The starting design was a nanobody modelled against the acyl-coenzyme A thioesterase THEM4. All structures and binding effects described here were predicted by computation, and none was measured.

Target sequence: MIYKVLKKQNNSEMCFVCGIHNESGLNTSYYELENNQLIGVFKGHDVHQSYPERMHGGIVTALLDETIGRAVQTLDENIWGVTVEITVRFVKPVPLDQVLYTVGYVTNMRSRMFEGEGYVCNTDKEILATAKAKYFIQHVDKIVSDIDFVREQWIYVDDAKDSEVKSFDLPK

Starting nanobody: QVQLQESGGGLVQPGGSLRLSCAASGTNPGLYAAGWYRQAPGKERELVASIRLDDKKYYAESVEGRFTISRDNVKNTLYLQMNSLKPEDTAMYYCRDFVKDSWGQGTQVTVSS

Predicted starting complex, target first:
């Protein structure tokens, strides 16, 4: 199914998943889609392996945790999630050194918690891993003691090539 | 679960106006993120307008400036005000709840003289 991109989300400085300056991280770029899904575009490298040519299952888990948690921002950009629980099913090996997609979306909203689901797929629309997760709803000022410092760490990175991405073709 | 019921469609002349309503009911009727889709004969469904939890709104280019989405959280009802209607706006209009992934049955809008 083809979905249009509505906006690109900000990266961070040092997050393992989306940090632009984390040399060991995945440097994932996130886009909000017209159906309130969030897609991340990433590529793993040898530093992320569990075995040669496959990504560590714990790193796949970190990716899905970030993806589903960020998906709440398709509803309200001032809401952040603190992970309570994540369950991951590994369907196929997640390869290294190729562009892959991670997709997340909110499935339930409550006053203090949200739930979401997500998956990792390749560009051939094969699902490689799936997850379900629960998050405690937090505002950024309650997670950290210095809101101005947090705002400086959460900046828009205009990757000119990525800003021209108009749609994605997804298995769901 | 949520049940969605659209209303307010009908026949209208070009340049006219209609107001669509989508009433949510059931055990979890809150419309946290919702939108209006339309489907013309022989075409795929397309998103027309959507509204987020924080009240930020999206409009398709073809309807921007003419259509207005809104929500009444007390009545659990989504609205689409359609002004300056054109023949190309003729379609079946569907309400969708994005979080619960639920669809209404649709309401027909026909713009014709």
């Amino acid at each position: 199914m083809i979905y249009k991109v509505l906006k690109k989300q900000n990266n961070s400085e040092m997050c393992f998943v989306c940090g632009i300056h984390n040399e060991s991280g995945l440097n994932t770029s996130y886009y909000e889609l017209e159906n309130n899904q969030l897609i991340g575009v990433f590529k793993g490298h040898d530093v992320h392996q569990s075995y040669p040519e496959r990504m560590h299952g714990g790193i796949v888990t970190a990716l899905l945790d970030e993806t589903i948690g960020r998906a709440v921002q398709t509803l309200d950009e001032n809401i952040w999630g603190v992970t309570v629980e994540i369950t991951v099913r590994f369907v196929k090996p997640v390869p290294l050194d190729q562009v892959l997609y991670t997709v997340g979306y909110v499935t339930n909203m409550r006053s203090r918690m949200f739930e979401g689901e997500g998956y990792v797929c390749n560009t051939d629309k094969e699902i490689l891993a799936t997850a379900k997760a629960k998050y405690f709803i937090q505002h950024v000022d309650k997670i950290v003691s210095d809101i101005d410092f947090v705002r400086e760490q959460w900046i828009y990175v205009d990757d000119a090539k990525d800003s021209e991405v108009k749609s994605f073709d997804l298995p769901k | 679960q949520v049940q969605l019921q659209e209303s307010g469609g009908g026949l209208v002349q070009p340049g006219g106006s209609l107001r669509l309503s989508c009433a949510a009911s059931g055990t979890n009727p809150g419309l946290y993120a919702a939108g209006w889709y339309r489907q013309a004969p022989g075409k795929e469904r397309e998103l027309v307008a959507s509204i987020r939890l924080d009240d930020k709104k999206y409009y398709a280019e073809s309807v921007e400036g003419r259509f207005t989405i809104s929500r009444d959280n007390v009545k659990n009802t989504l609205y689409l005000q359609m002004n300056s209607l054109k023949p190309e706006d003729t379609a079946m209009y569907y309400c969708r709840d994005f979080v619960k992934d639920s669809w209404g049955q649709g309401t027909q809008v026909t713009v014709s003289s």

Residues are numbered sequentially along each chain, without an antibody numbering scheme.

The nanobody's CDR2 lay along a helix end and loop of the target, from Gln73 to Glu77, with binder Arg52 and Lys56 forming salt bridges to target Glu32 and Glu77. In CDR3, Val99 rested between target Leu75 and the strand from Val106 to Asn108, while Phe98 covered target Asn35 and Asn36. Binder Tyr32, Leu47 and Tyr58 touched target Met109, Glu34 and Leu6, respectively.

## Mutant 1: L53Y/Y58F

Both swaps were in CDR2, where Leu53 lay against target Leu75 and shared a backbone hydrogen bond with it, and Tyr58 touched target Leu6. Here L53Y/Y58F sharply lowered predicted binding. The mutant could not be placed reliably on the target. Either the added ring at 53 or the missing hydroxyl at 58 could have been responsible.

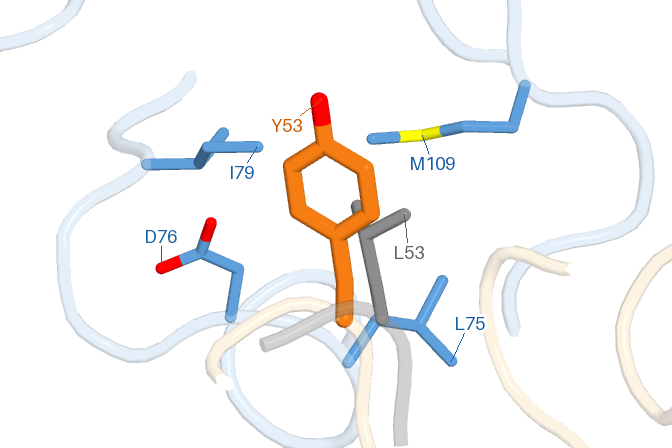
L53Y near target Leu75 and Asp76, with the old side chain in gray, the new one in orange and target residues in blue. The close-ups each come from a single predicted structure, whose polar contacts are dashed; only those that persist from model to model count as bonds in the text.

## Mutant 2: Y32L/R52L

Tyr32 in CDR1 touched target Met109. Arg52 in CDR2 sat near target Lys7, paired with Glu32, hydrogen-bonded to the backbone of Gln73 and Thr74, and leaned on Thr74 and Leu75. Basically, Y32L/R52L pushed predicted binding far downward, and no dependable pose emerged. Leucine cannot supply arginine's charge or side-chain hydrogen bonds, a plausible cause, though the Tyr32 swap may also have mattered.

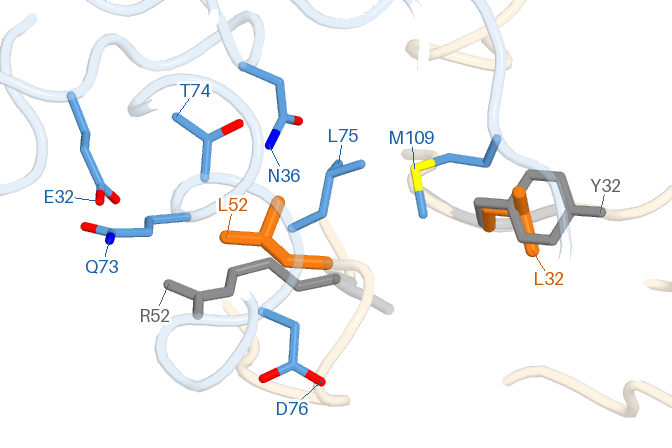
Y32L/R52L laid onto the earlier design's pose, near target Glu32, Thr74, Leu75 and Met109.

## Mutant 3: L53Q

This swap put a polar side chain in place of the CDR2 leucine beside target Leu75. My read on L53Q was a probable gain in predicted affinity, and it became the baseline. Gln53 kept both the packing and the backbone bond with Leu75. Nearby, binder Asp54 gained a hydrogen bond to the backbone of target Glu77, while binder Lys56 came close to the like-charged target Lys7. The loop may have settled differently, but Gln53's own contacts did not explain the gain.

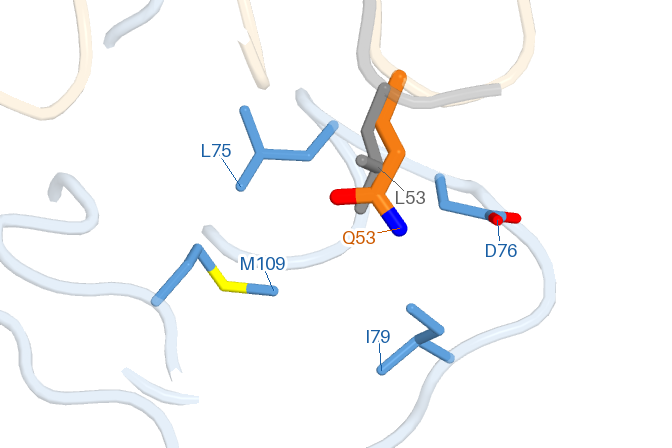
L53Q beside target Leu75, Asp76, Ile79 and Met109.

## Mutant 4: V99L

Val99 in CDR3 touched target Leu75, Val106, Thr107 and Asn108. Here V99L lowered predicted binding. Leu99 still met Leu75 and Val106 but lost Thr107 and Asn108. Valine branches close to the backbone, and that compact shape probably fitted the strand better than the longer leucine.

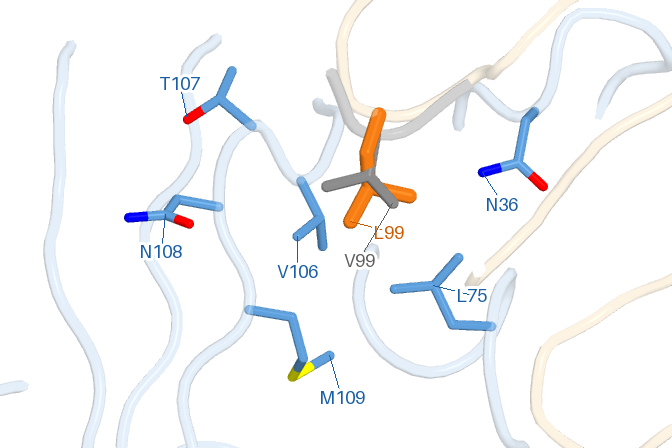
V99L near target Leu75 and the strand from Val106 to Met109.

## Mutant 5: F98S

Phe98 in CDR3 lay over target Asn35 and Asn36. Basically, F98S pushed modelled binding downward. Ser98 touched Asn36 and hydrogen-bonded to it, but no longer reached Asn35. One small polar contact apparently could not replace the ring's broad coverage, even on a polar surface.

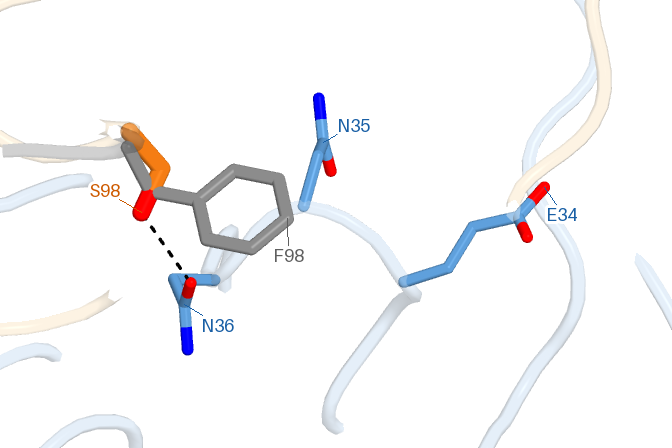
F98S beside target Glu34, Asn35 and Asn36.

## Mutant 6: D54N

Asp54 in CDR2 shared a backbone hydrogen bond with target Leu75, bonded to the backbone of Glu77 and rested against Asp76. Its negative charge sat close to both Asp76 and Glu77. My read on D54N was a probable loss in computed affinity. Asn54 touched Asp76 and hydrogen-bonded to it, but both bonds to the target backbone disappeared. They may have been worth more than relief from the charge repulsion.

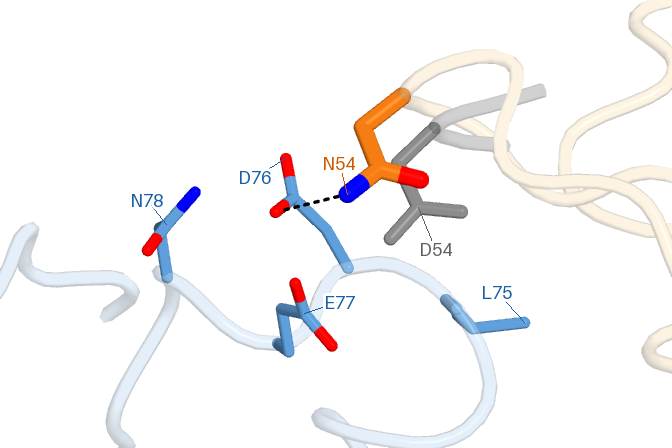
D54N against the target stretch from Leu75 to Asn78.

## Mutant 7: D54E

This swap kept the charge of Asp54 but lengthened the side chain facing target Asp76 and Glu77 by one carbon. Here D54E greatly lowered predicted binding. The model found no trustworthy placement for the mutant. The longer reach may have spoiled the backbone bonding while leaving an acid among acids.

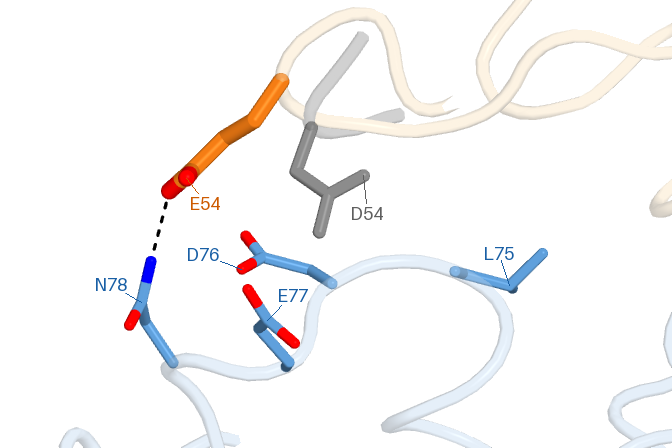
D54E near target Leu75, Asp76, Glu77 and Asn78.

## Mutant 8: Q53N

The baseline's Gln53, which lay against target Leu75, was shortened to asparagine. Basically, Q53N pushed expected binding downward. Asn53 kept the Leu75 contacts and added a hydrogen bond to target Asp76, so the contacts alone did not account for the loss. The shorter side chain may have covered Leu75 less well.

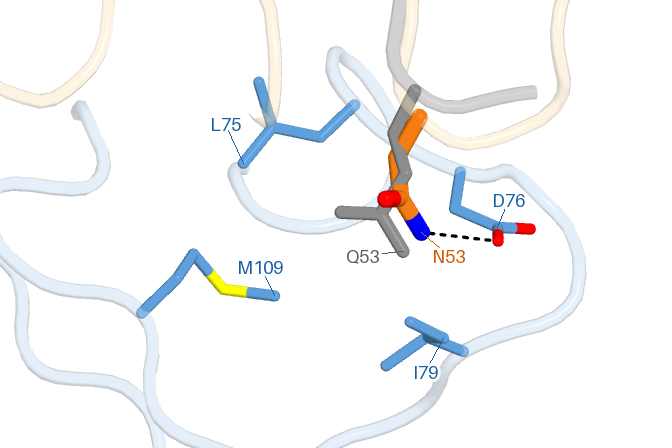
Q53N beside target Leu75 and Asp76.

## Mutant 9: A34V/R96K

Ala34 in CDR1 had no consistent contact with the target, and Arg96 in CDR3 only grazed target Asn35. My read on A34V/R96K was a probable gain in predicted affinity, and both swaps joined L53Q in the baseline. Neither new residue held a lasting target contact, although binder Arg52 no longer sat near the like-charged target Lys7. The benefit may have come indirectly, through how the loops were supported, and could not be assigned to either swap.

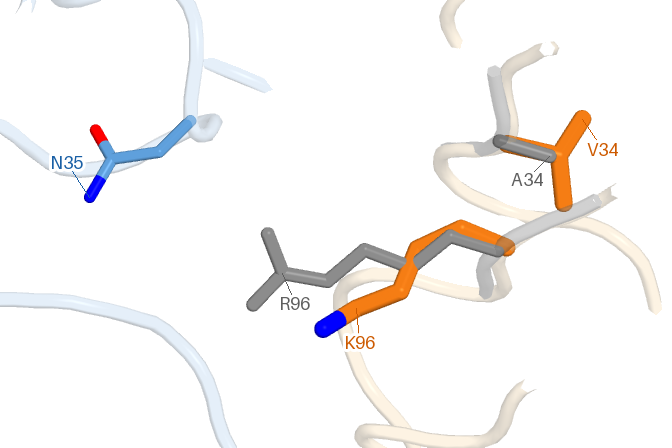
A34V/R96K, shown with target Asn35.

## Mutant 10: D54S/Y58L

Asp54 held its two bonds to the target backbone at Leu75 and Glu77, and Tyr58 rested on target Leu6. Here D54S/Y58L steeply lowered modelled binding. Ser54 kept the Leu75 bond and Asp76 contact and hydrogen-bonded to Glu77, though no longer to its backbone. Leu58 still touched Leu6, and binder Arg52 gained a salt bridge to Glu77. These contacts did little to explain so large a drop, which could have come from either swap or both.

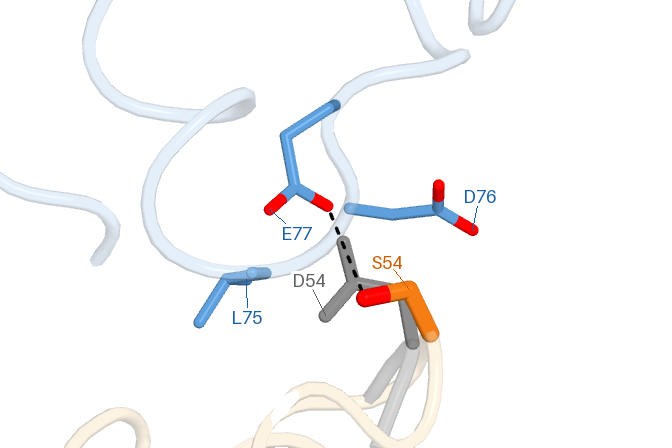
D54S beside target Leu75, Asp76 and Glu77.

## Mutant 11: Q53L

Gln53, against target Leu75, was returned to leucine with A34V/R96K now present. Basically, Q53L left predicted binding about where it was, and the baseline kept glutamine. Leu53 made the same Leu75 contacts, while binder Asp54 lost its bond to the Glu77 backbone. That bond therefore seemed dispensable by itself, and glutamine's earlier advantage may have depended on the surrounding sequence.

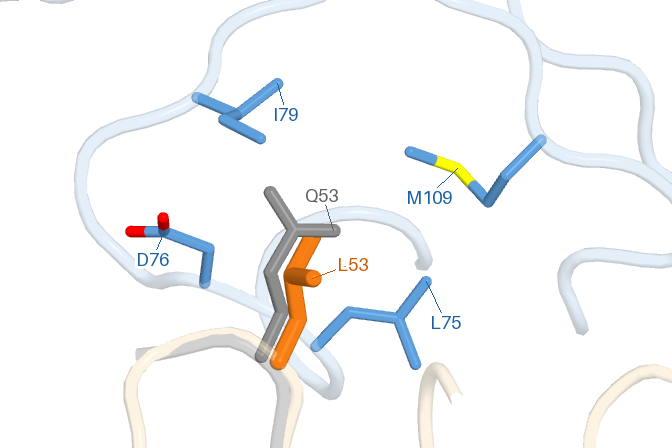
Q53L near target Leu75, Asp76, Ile79 and Met109.

## Mutant 12: D54H

Histidine replaced Asp54, which lay against target Asp76 and bonded to the backbone on either side of it. My read on D54H was probably a large loss in computed affinity. No reliable binding arrangement was found. The ring may have been too bulky for this close approach to the target loop.

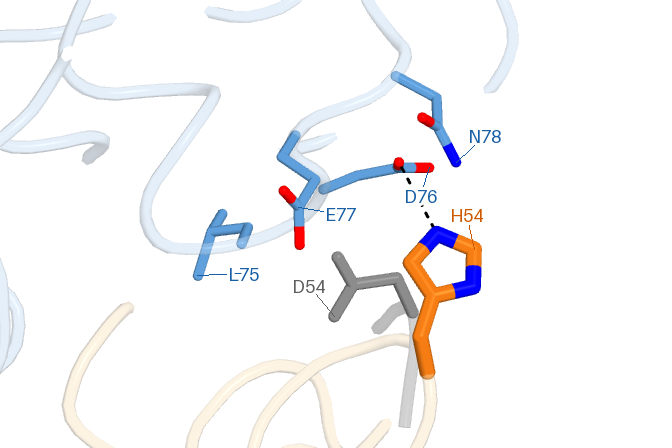
D54H near the target stretch from Leu75 to Asn78.

## Mutant 13: Y58R

This swap put a positive charge in place of Tyr58, the CDR2 ring touching target Leu6. Here Y58R drastically lowered predicted binding, leaving the pose uncertain. Arginine was probably a poor partner for that hydrophobic residue, and neighboring target Lys7 may have repelled it.

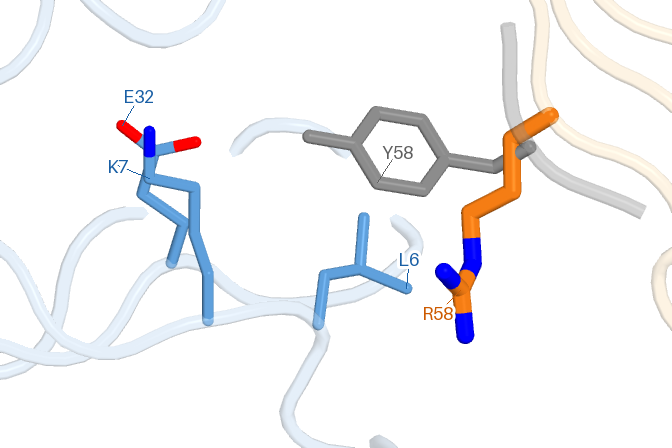
Y58R near target Leu6, Lys7 and Glu32.

## Mutant 14: Y32K/F98Y

Tyr32 in CDR1 lay against target Met109, and Phe98 in CDR3 covered target Asn35 and Asn36. Basically, Y32K/F98Y pushed expected binding far downward. The mutant had no convincing position on the target. Losing the ring beside Met109 seemed the more disruptive change, but the added hydroxyl at 98 could not be ruled out.

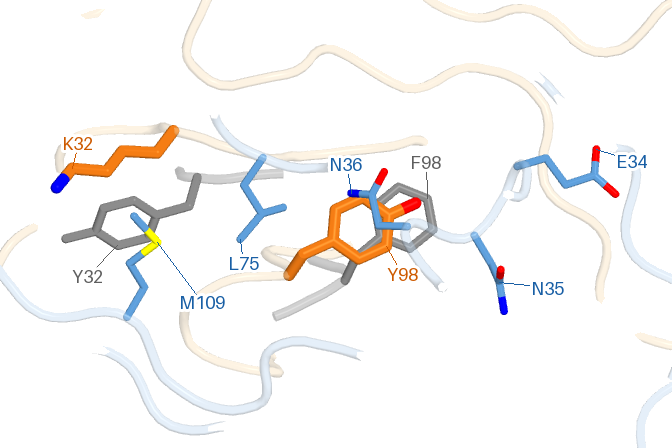
Y32K/F98Y near target Asn35, Asn36, Leu75 and Met109.

## Mutant 15: K56R

Lys56 in CDR2 formed a salt bridge with target Glu77 and sat near target Lys7. My read on K56R was a probable gain in predicted affinity, and it joined the baseline. Arg56 remained near Lys7 and kept the Glu77 bridge, while also lying against Glu77 and bridging to target Glu32. It took over the hydrogen bond to the target's Gln73 backbone from binder Arg52. Arginine's broad, charged tip probably let it engage several partners where lysine had engaged one.

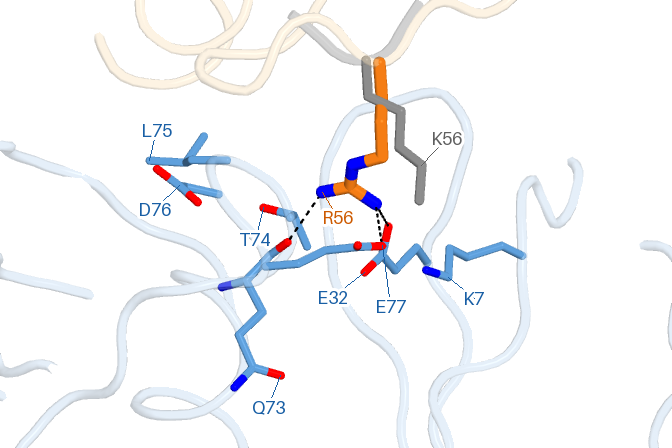
K56R among target Lys7, Glu32, Gln73 and Glu77.

## The final design

The best design carried A34V/L53Q/K56R/R96K and was predicted to bind far better than the start, with a confidently modelled interface. In that model, binder Asn28 also hydrogen-bonded to the backbone of target Met109, and binder Tyr32 touched target Leu75 as well as Met109.

Final nanobody: QVQLQESGGGLVQPGGSLRLSCAASGTNPGLYAVGWYRQAPGKERELVASIRQDDRKYYAESVEGRFTISRDNVKNTLYLQMNSLKPEDTAMYYCKDFVKDSWGQGTQVTVSS

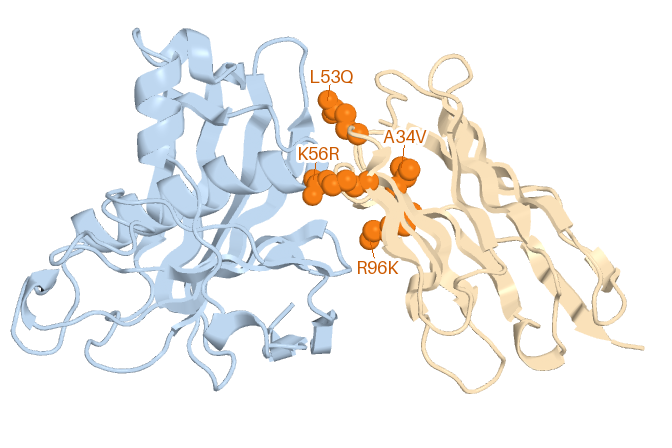
The final complex, with the target in pale blue, the binder in pale orange and the side chains changed from the start as orange spheres.

## What the target wanted

The predictions favored a CDR2 fitted closely to the target's Gln73 to Glu77 stretch, with arginines at binder positions 52 and 56 engaging Glu32, Glu77 and backbone oxygens. Position 54 did best as aspartate despite its acidic neighbors, since asparagine, glutamate and histidine each fared worse alone. Position 53 accepted glutamine or leucine against target Leu75, but preferred glutamine to the shorter asparagine.

Around that core, they favored compact Val99 against the target strand, Phe98 over the two asparagines, and tyrosines at 32 and 58 beside target Met109 and Leu6, although Tyr32 was only ever changed alongside another residue. Val34 and Lys96 helped as a pair without steady target contact. The predictions argued against enlarging 54 or 99, shrinking 98, placing arginine at 58, or giving up a close fit for one new hydrogen bond.